# Substitutions in a minibinder against Cdc6A

The target is Cdc6A, a cell division control protein 6 family protein from Nitrososphaerota.

Target sequence: MACREHGDARRAIKLLDVAAKTAELKQDKCITDEHIRLASQRVEIDKESQQLNAFSLHEKLLVITIMKSPNISTGDVYSGYKLLCKTTHQNTLTQRRITQMLNEIELSGLITGKMIHQGIHGNTKKFNLTVMPDLVKNTLKSDEILVGTL

Starting binder: SKKQKRAVFRTAVRLGKRYRKRLKNPKVRRMLDKFIRKAEKSLRTGKYDFRKAIKELQHIVADAKGNPEDYRLAKALLSIVRAAVAAAS

Computed backbone of the complex, before any changes:
């Protein structure tokens, strides 16, 4: 006799899908269902914490850098990252590798990059969290390497 | 499918219009209004770009962090759109 216990996150993603399709079929009149809205919020927080926990140490250092400095350029991310590496006794990766990692983190949705036009200086990319800083702090505070950087 | 894509954008417009009324930050409200106009254009043209739509919602969420209610509303909209896109893929 087999019993399956895991899959709550997958069930929650399915519930969000059903809720979105159901809201469409109800033609906006039941969009105020607070249970659907609250379930969506809870599922997203759990998913974001799981994604963050699964990142490499260096990806977490990049997220912490951005948490501390909203609207930060790629170059300034690298500078802040190097400081955190020094503080945590970690070897720094190259800026090219860090830029690749930033793109991967952006695909996860935990950060977003926005191109900012600066007139004659051209365009620059600036990064922000899409999550509250408390989510990052609460998720990572159990990590003995990272706790002092939060 | 194209029918599912239309349904996602139609939902985004409806929720966007409802949530915009509750936003406190005028910059965030203007960003959401722009998103709604682009989504309405997509519904008229039949050209749906989910990546761009999600990216714009992420920008709105990031800028909404200064007001907890604005953040919750923007995040809810993003989460619903992302879930619908994931189900359509």
């Amino acid at each position: 006799m087999a019993c399956r216990e895991h899959g709550d996150a997958r069930r929650a993603i399915k519930l969000l899908d059903v809720a979105a399709k159901t809201a469409e079929l109800k033609q906006d009149k039941c969009i105020t269902d607070e249970h659907i809205r609250l379930a969506s919020q809870r599922v997203e927080i759990d998913k974001e914490s799981q994604q963050l926990n699964a990142f490499s140490l260096h990806e977490k250092l990049l997220v912490i850098t951005i948490m501390k400095s909203p609207n930060i350029s790629t170059g300034d991310v690298y500078s802040g990252y190097k400081l955190l590496c020094k503080t945590t006794h970690q070897n720094t990766l190259t800026q090219r590798r860090i830029t690749q990692m930033l793109n991967e983190i952006e695909l996860s949705g935990l950060i977003t990059g926005k191109m900012i036009h600066q007139g004659i200086h051209g365009n620059t990319k600036k990064f922000n969290l899409t999550v509250m800083p408390d989510l990052v702090k609460n998720t990572l505070k159990s990590d003995e390497i990272l706790v002092g950087t939060l | 499918s194209k029918k599912q894509k239309r349904a996602v954008f139609r939902t985004a417009v409806r929720l966007g219009k409802r949530y915009r009324k509750r936003l406190k930050n005028p910059k965030v409200r203007r960003m959401l209004d722009k998103f709604i106009r682009k989504a309405e254009k997509s519904l008229r043209t039949g050209k749906y770009d989910f990546r761009k739509a999600i990216k714009e919602l992420q920008h709105i969420v990031a800028d909404a962090k200064g007001n907890p209610e604005d953040y919750r509303l923007a995040k809810a909209l993003l989460s619903i759109v992302r879930a619908a896109v994931a189900a359509a893929s």

Every structure and binding outcome here is a computed prediction, not a measurement.

## 1. R14A and K65Q

What happens when two of the binder's positive charges go? Arg14, on helix 1, forms salt bridges with target Glu24 and Asp28. Lys65, on helix 3, hydrogen-bonds to the target's Leu129 backbone and rests against its Met132.

Predicted affinity decreases, and the starting binder remains the best design so far. The variant cannot be placed reliably on the target, and either substitution could be responsible.

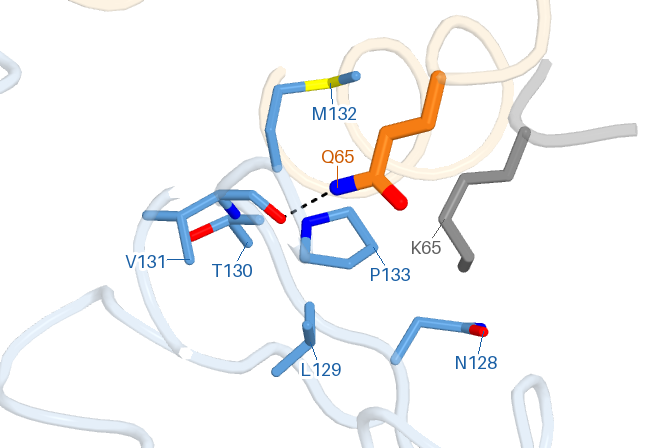
K65Q beside target residues Asn128 to Pro133, with the old side chain gray, the new one orange and the target blue. In every panel, a dashed line is a polar contact in that particular model; the description keeps to bonds found in a majority of the models.

## 2. L15I

Does swapping leucine for its isomer matter? The binder's Leu15, on helix 1, has no lasting target contact.

Predicted affinity is about the same, so leucine stays. Ile15 makes no lasting contact either, which may explain the tolerance.

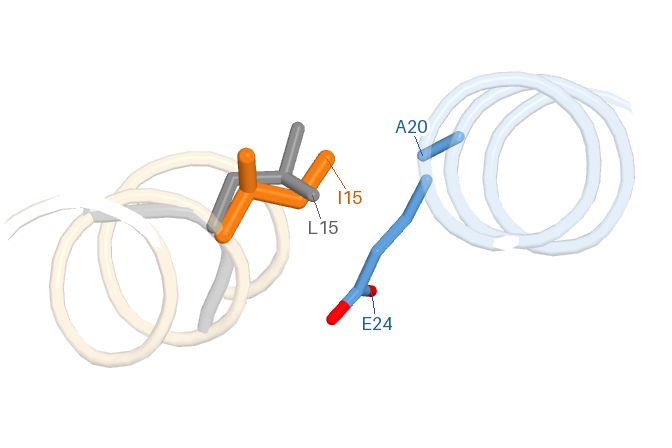
L15I near target Ala20 and Glu24, with the old binder overlaid on the new pose.

## 3. R72Q and S79T

How do glutamine and threonine fare on helix 4? The binder's Arg72 only grazes target Gln41, as Ser79 does target Glu44.

Predicted affinity increases greatly, and both substitutions are carried forward. Gln72 settles against target Gln41, while Thr79 meets target Ser40 and hydrogen-bonds to Glu44. The binder's Arg18 and Ile80 also gain contacts. A closer fit probably helps, though neither substitution can be credited alone.

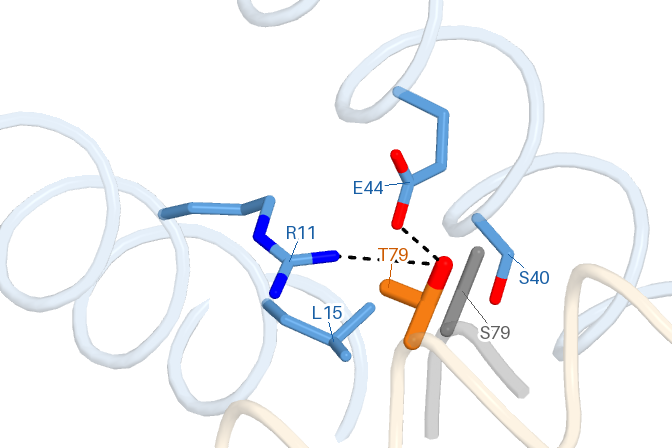
S79T with target Arg11, Leu15, Ser40 and Glu44.

## 4. R82E and A83I

What if a charge is reversed and its neighbor enlarged? On helix 4, the binder's Arg82 lies near the like charges of target Arg11 and Lys47, while Ala83 brushes target Arg11 and Leu15.

Predicted affinity is far lower, and the pair is dropped. No dependable pose emerges. Glutamate might have been expected to relieve repulsion, so the old contacts do not explain this.

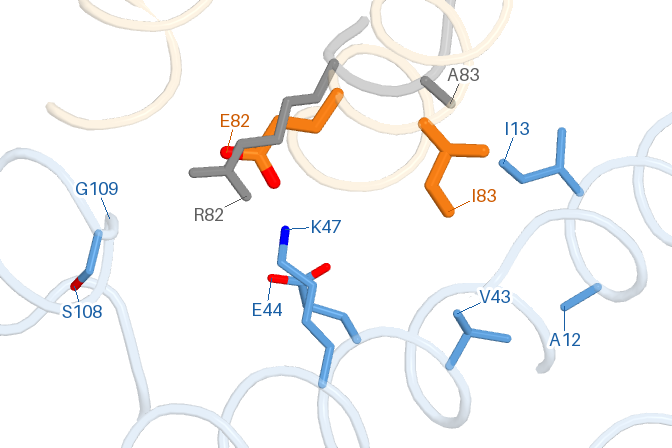
R82E and A83I near target Glu44, Lys47, Ser108 and Gly109.

## 5. H59Q

Can an amide stand in for a ring? The binder's His59, on helix 3, lies against Thr112 and Lys114 of a target strand.

Predicted affinity decreases, so histidine stays. Gln59 only skims the strand, suggesting that the flat ring covers this surface better than a flexible side chain.

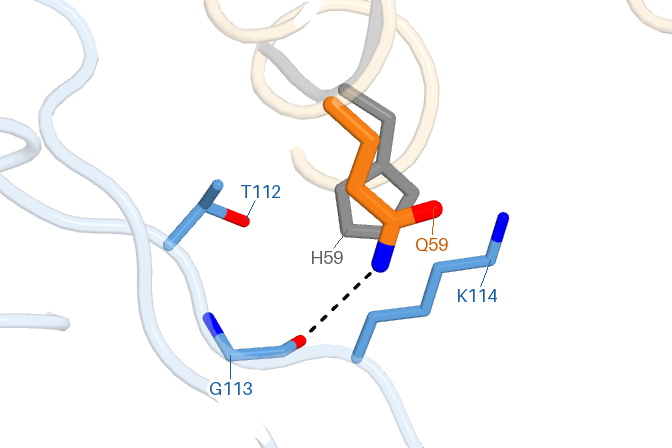
H59Q beside target Thr112, Gly113 and Lys114.

## 6. A76Q and T79V

What if helix 4 gains one polar group and loses another? The binder's Ala76 sits against target Arg37, while Thr79 touches target Ser40 and hydrogen-bonds to Glu44.

Predicted affinity hardly changes, and neither substitution is kept. In a shifted pose, Gln76 only grazes target Arg37, and Val79 touches target Glu44 without a hydrogen bond. That bond therefore seems dispensable.

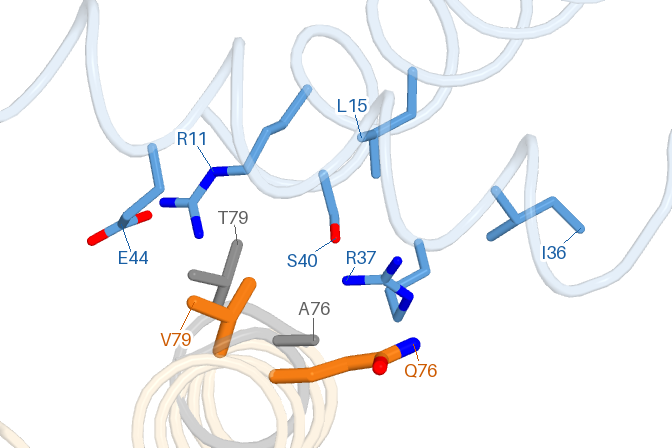
T79V and A76Q with target Arg37, Ser40 and Glu44.

## 7. P68R and I80N

How does a more polar helix 4 behave? The binder's Pro68 has no lasting target contact, while Ile80 leans on target Ile36.

Predicted affinity is higher, making this the best design so far. The pose shifts, and Arg68 forms a salt bridge with target Asp134. Asn80 has no steady partner, and Thr79 loses its contacts. The new charge pair may outweigh these losses, but the substitutions' effects cannot be separated.

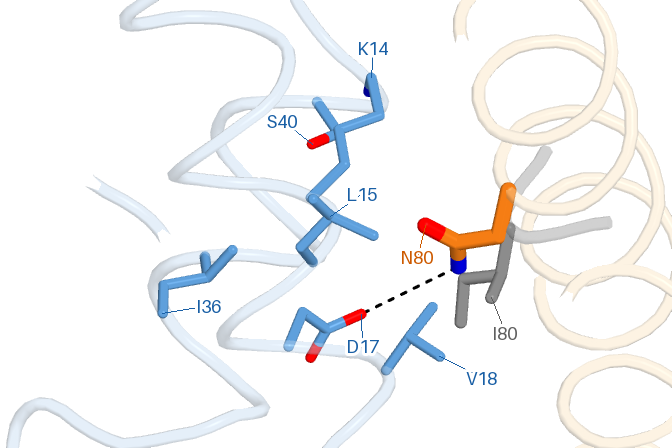
I80N near target Lys14, Asp17, Val18 and Ile36.

## 8. R68E and N80I

What if position 68 turns negative and isoleucine returns to 80? The binder's Arg68 pairs with target Asp134, while Asn80 has no regular partner.

Predicted affinity decreases, and both substitutions are discarded. The binder shifts, Glu68 merely brushes target Met132, and Ile80 does not recover its contact. An acid plausibly suits the surroundings of target Asp134 less well.

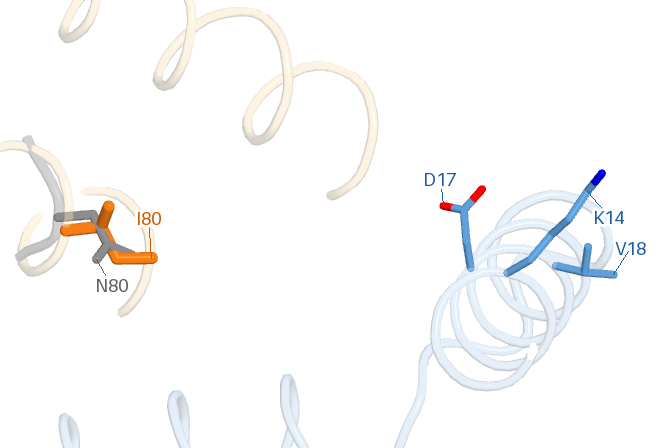
N80I near target Lys14, Asp17 and Val18.

## 9. T11E and K75N

What comes of adding an acid to helix 1 and removing a base from helix 4? The binder's Thr11 now has no lasting contact. Lys75 touches target Glu44, pairs with Glu48 and hydrogen-bonds to the Thr130 backbone.

Predicted affinity decreases sharply, and neither is kept. The binder has no reliable placement. Short, neutral asparagine probably cannot replace lysine's links, though Glu11 may contribute.

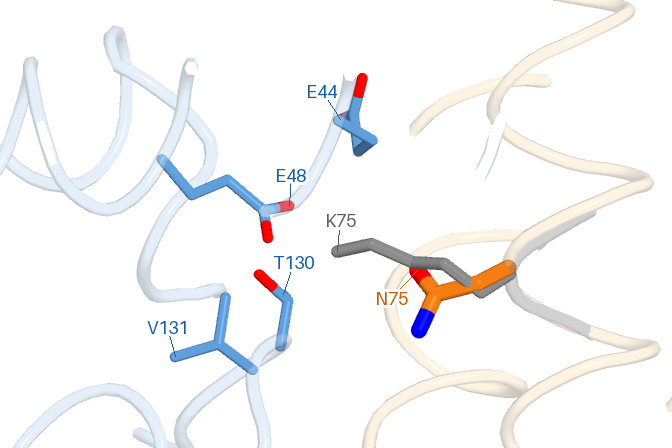
K75N overlaid on the earlier pose, with target Glu44, Glu48, Thr130 and Val131.

## 10. D63L and R68A

How do nonpolar residues fare in place of two charges? The binder's Asp63, on helix 3, grazes target Asn128, and Arg68 pairs with target Asp134.

Predicted affinity is much lower, so both charges stay. The pose is uncertain. Alanine cannot form the salt bridge, but earlier designs docked without it, so Leu63 may share the blame.

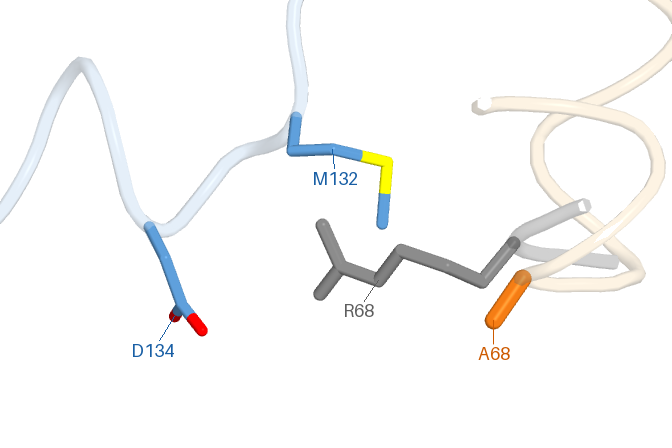
R68A beside target Met132 and Asp134.

## 11. L15V and K75Y

What about a smaller residue at 15 and an aromatic one at 75? The binder's Leu15 has no steady partner, while Lys75 links target Glu48 to the Thr130 backbone.

Predicted affinity decreases greatly, and the pair is set aside. No clear binding arrangement appears. Losing lysine's charged tip is the likelier cause, although Val15 could disturb helix 1.

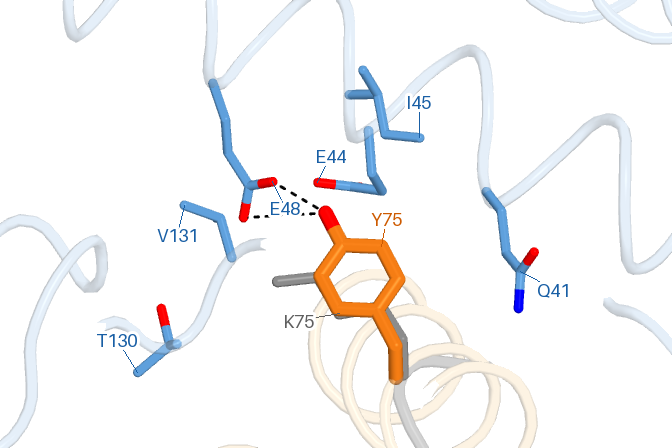
K75Y among target Gln41, Glu44, Glu48 and Thr130.

## 12. K65Y and R82K

Can tyrosine replace a lysine while lysine replaces an arginine? The binder's Lys65 hydrogen-bonds to target Asn128 and the Leu129 backbone, and touches Met132. Arg82 now forms a salt bridge with target Glu44.

Predicted affinity is far lower, and neither is retained. The complex cannot be modelled with confidence. Tyrosine may fit the backbone site poorly, and Lys82, though still positive, lacks arginine's reach.

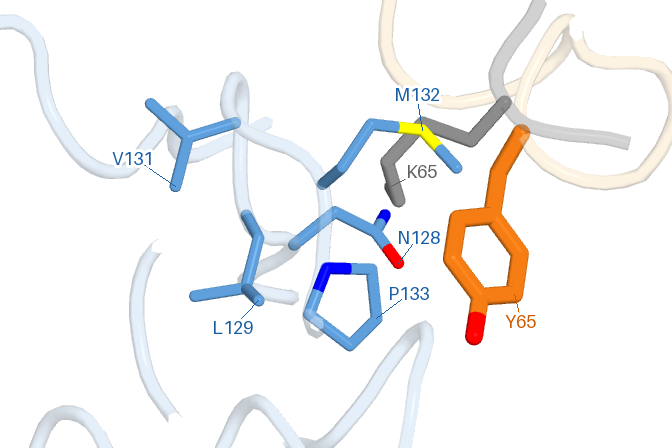
K65Y with target Asn128, Leu129, Val131 and Met132.

## 13. Y19F

Does one hydroxyl on helix 1 matter? The binder's Tyr19 makes only glancing contact with target Arg37.

Predicted affinity is lower, so tyrosine stays. Phe19 rests on target Asp33 in a shifted pose, where Gln72 engages target Arg37 but Arg68 loses target Asp134. The cost may lie in this wider rearrangement.

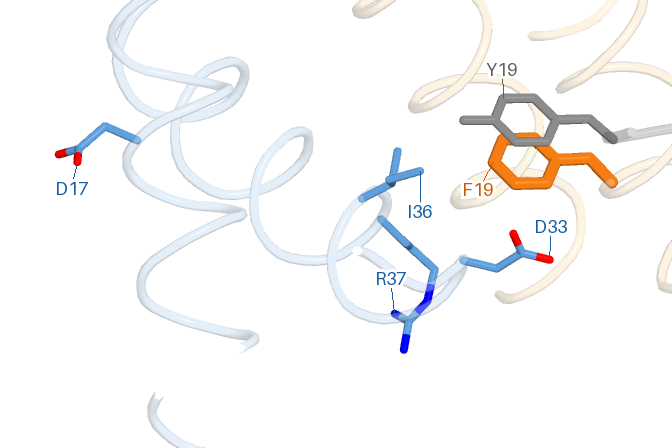
Y19F near target Asp17, Asp33, Ile36 and Arg37.

## 14. R82L

What does a hydrophobic residue do at position 82? The binder's Arg82 pairs with target Glu44.

Predicted affinity decreases steeply, and arginine is retained. The variant finds no convincing pose. This isolates position 82, and since variants carrying glutamate or lysine also fared badly, arginine's long, hydrogen-bonding side chain may matter along with its charge.

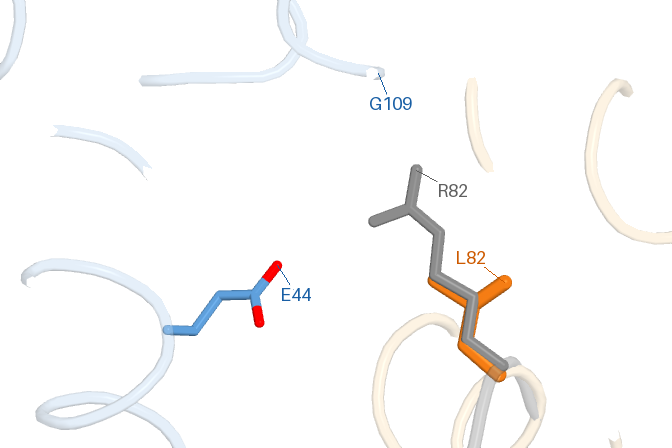
R82L overlaid on the earlier pose, with target Glu44 and Gly109.

## 15. R14V and K75Y

How does Tyr75 fare with a different companion? The binder's Arg14 no longer has a lasting contact, while Lys75 still holds target Glu48 and the Thr130 backbone.

Predicted affinity is much lower, and the pair is dropped. The placement is again unreliable. Every variant lacking Lys75 has behaved this way, which points to that lysine, although each carried a second substitution.

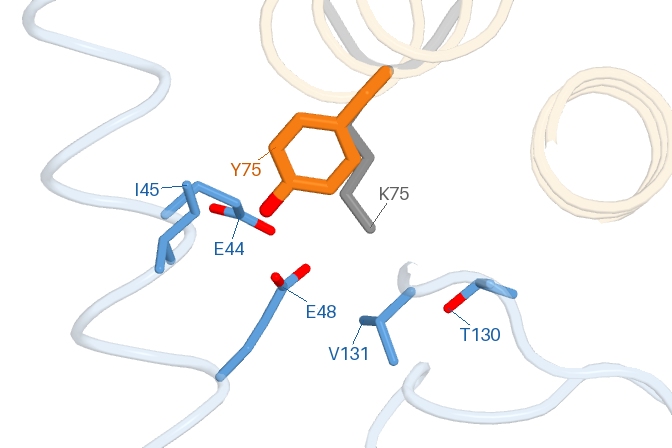
K75Y overlaid on the earlier pose, with target Glu44, Ile45, Glu48 and Thr130.

## 16. A62V

What does a little more bulk do on helix 3? The binder's Ala62 sits against target Asn128.

Predicted affinity increases, giving a new best design so far. Val62 keeps that contact while the pose shifts. The binder's Lys55 and Gln58 gain hydrogen bonds to target Thr112, and Gln58 meets target Thr130. Some contacts disappear, including Arg68's salt bridge, but valine seems to seat the helix better against the target's strands.

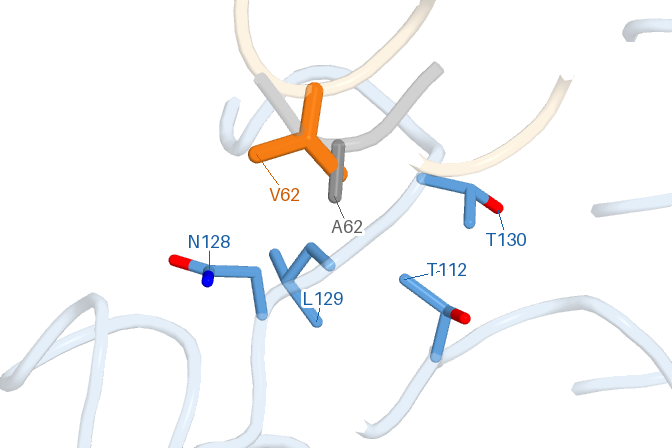
A62V with target Thr112, Asn128, Leu129 and Thr130.

## 17. K65L

Is nonpolar contact enough at position 65? The binder's Lys65 touches target Met132 and hydrogen-bonds to the backbone of target Leu129 and Val131.

Predicted affinity decreases greatly, so lysine stays. Leu65 still touches target Met132 but cannot make those hydrogen bonds, and the binder's His59 and Arg82 lose their own bonds to the target backbone. Lysine's amino group appears to anchor this region.

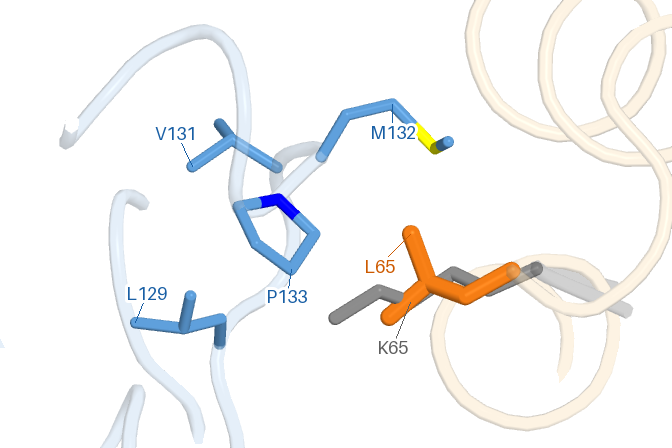
K65L beside target Leu129, Val131, Met132 and Pro133.

## 18. L73M and A76L

What do longer nonpolar side chains do on helix 4? The binder's Leu73 brushes target Arg37, and Ala76 rests against it.

Predicted affinity is essentially unchanged, and neither is adopted. Met73 and Leu76 repeat the old contacts in a shifted pose. The binder's Arg18 and Arg22 lose salt bridges to target Asp33 and Glu34, suggesting that those pairs contribute little.

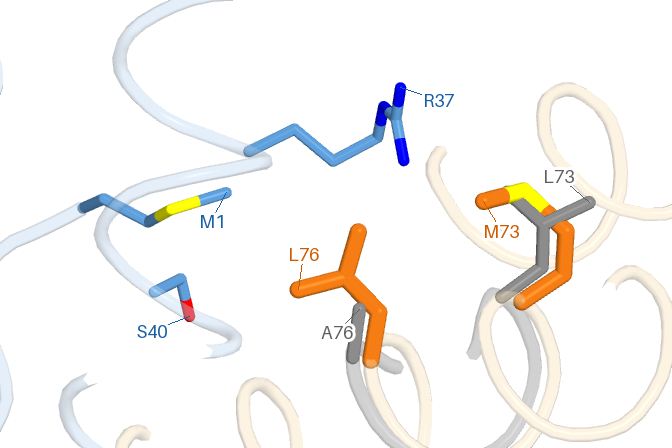
A76L and L73M near target Met1, Arg37 and Ser40.

## What Cdc6A wants from a binder

The best design overall comes from trial 16 and carries A62V, P68R, R72Q, S79T and I80N. Its predicted affinity is far higher than the starting binder's, and its interface is modelled with confidence.

Final binder: SKKQKRAVFRTAVRLGKRYRKRLKNPKVRRMLDKFIRKAEKSLRTGKYDFRKAIKELQHIVVDAKGNREDYQLAKALLTNVRAAVAAAS

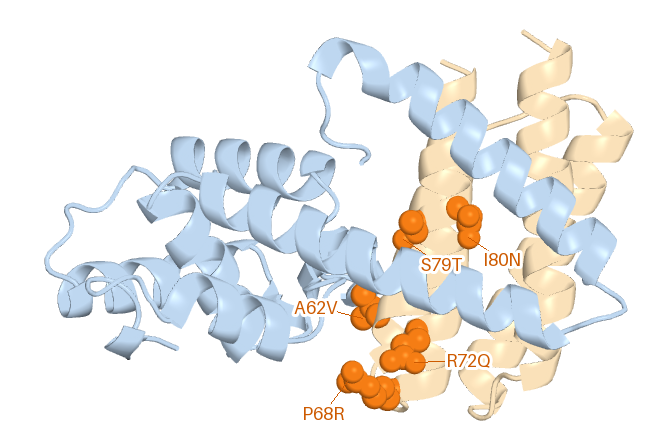
The final complex, with the target pale blue, the binder pale orange and side chains that differ from the start as orange spheres.

The predictions favor an interface carried by binder helices 3 and 4, with long, positive side chains that reach the target's backbone. Lys65 bonds to target Leu129 and Val131, Arg82 to target Ser108, and Lys75 to target Thr130 while pairing with Glu48. Single substitutions support Lys65 and Arg82, whereas the case for Lys75 rests on pairs.

Around these anchors, the predictions favor the binder's His59 ring against target Lys114, a compact valine at 62 against target Asn128, and tyrosine over phenylalanine at 19. Gln72 with Thr79, facing target Gln41 and Glu44, is favored as a pair. So is Arg68 with Asn80, although neither keeps a steady contact in the final pose. Binder positions 73 and 76 appear more tolerant.

Above all, the predictions argue against neutral or acidic replacements at binder positions 65, 75 and 82, even when the new residue preserves a nonpolar contact.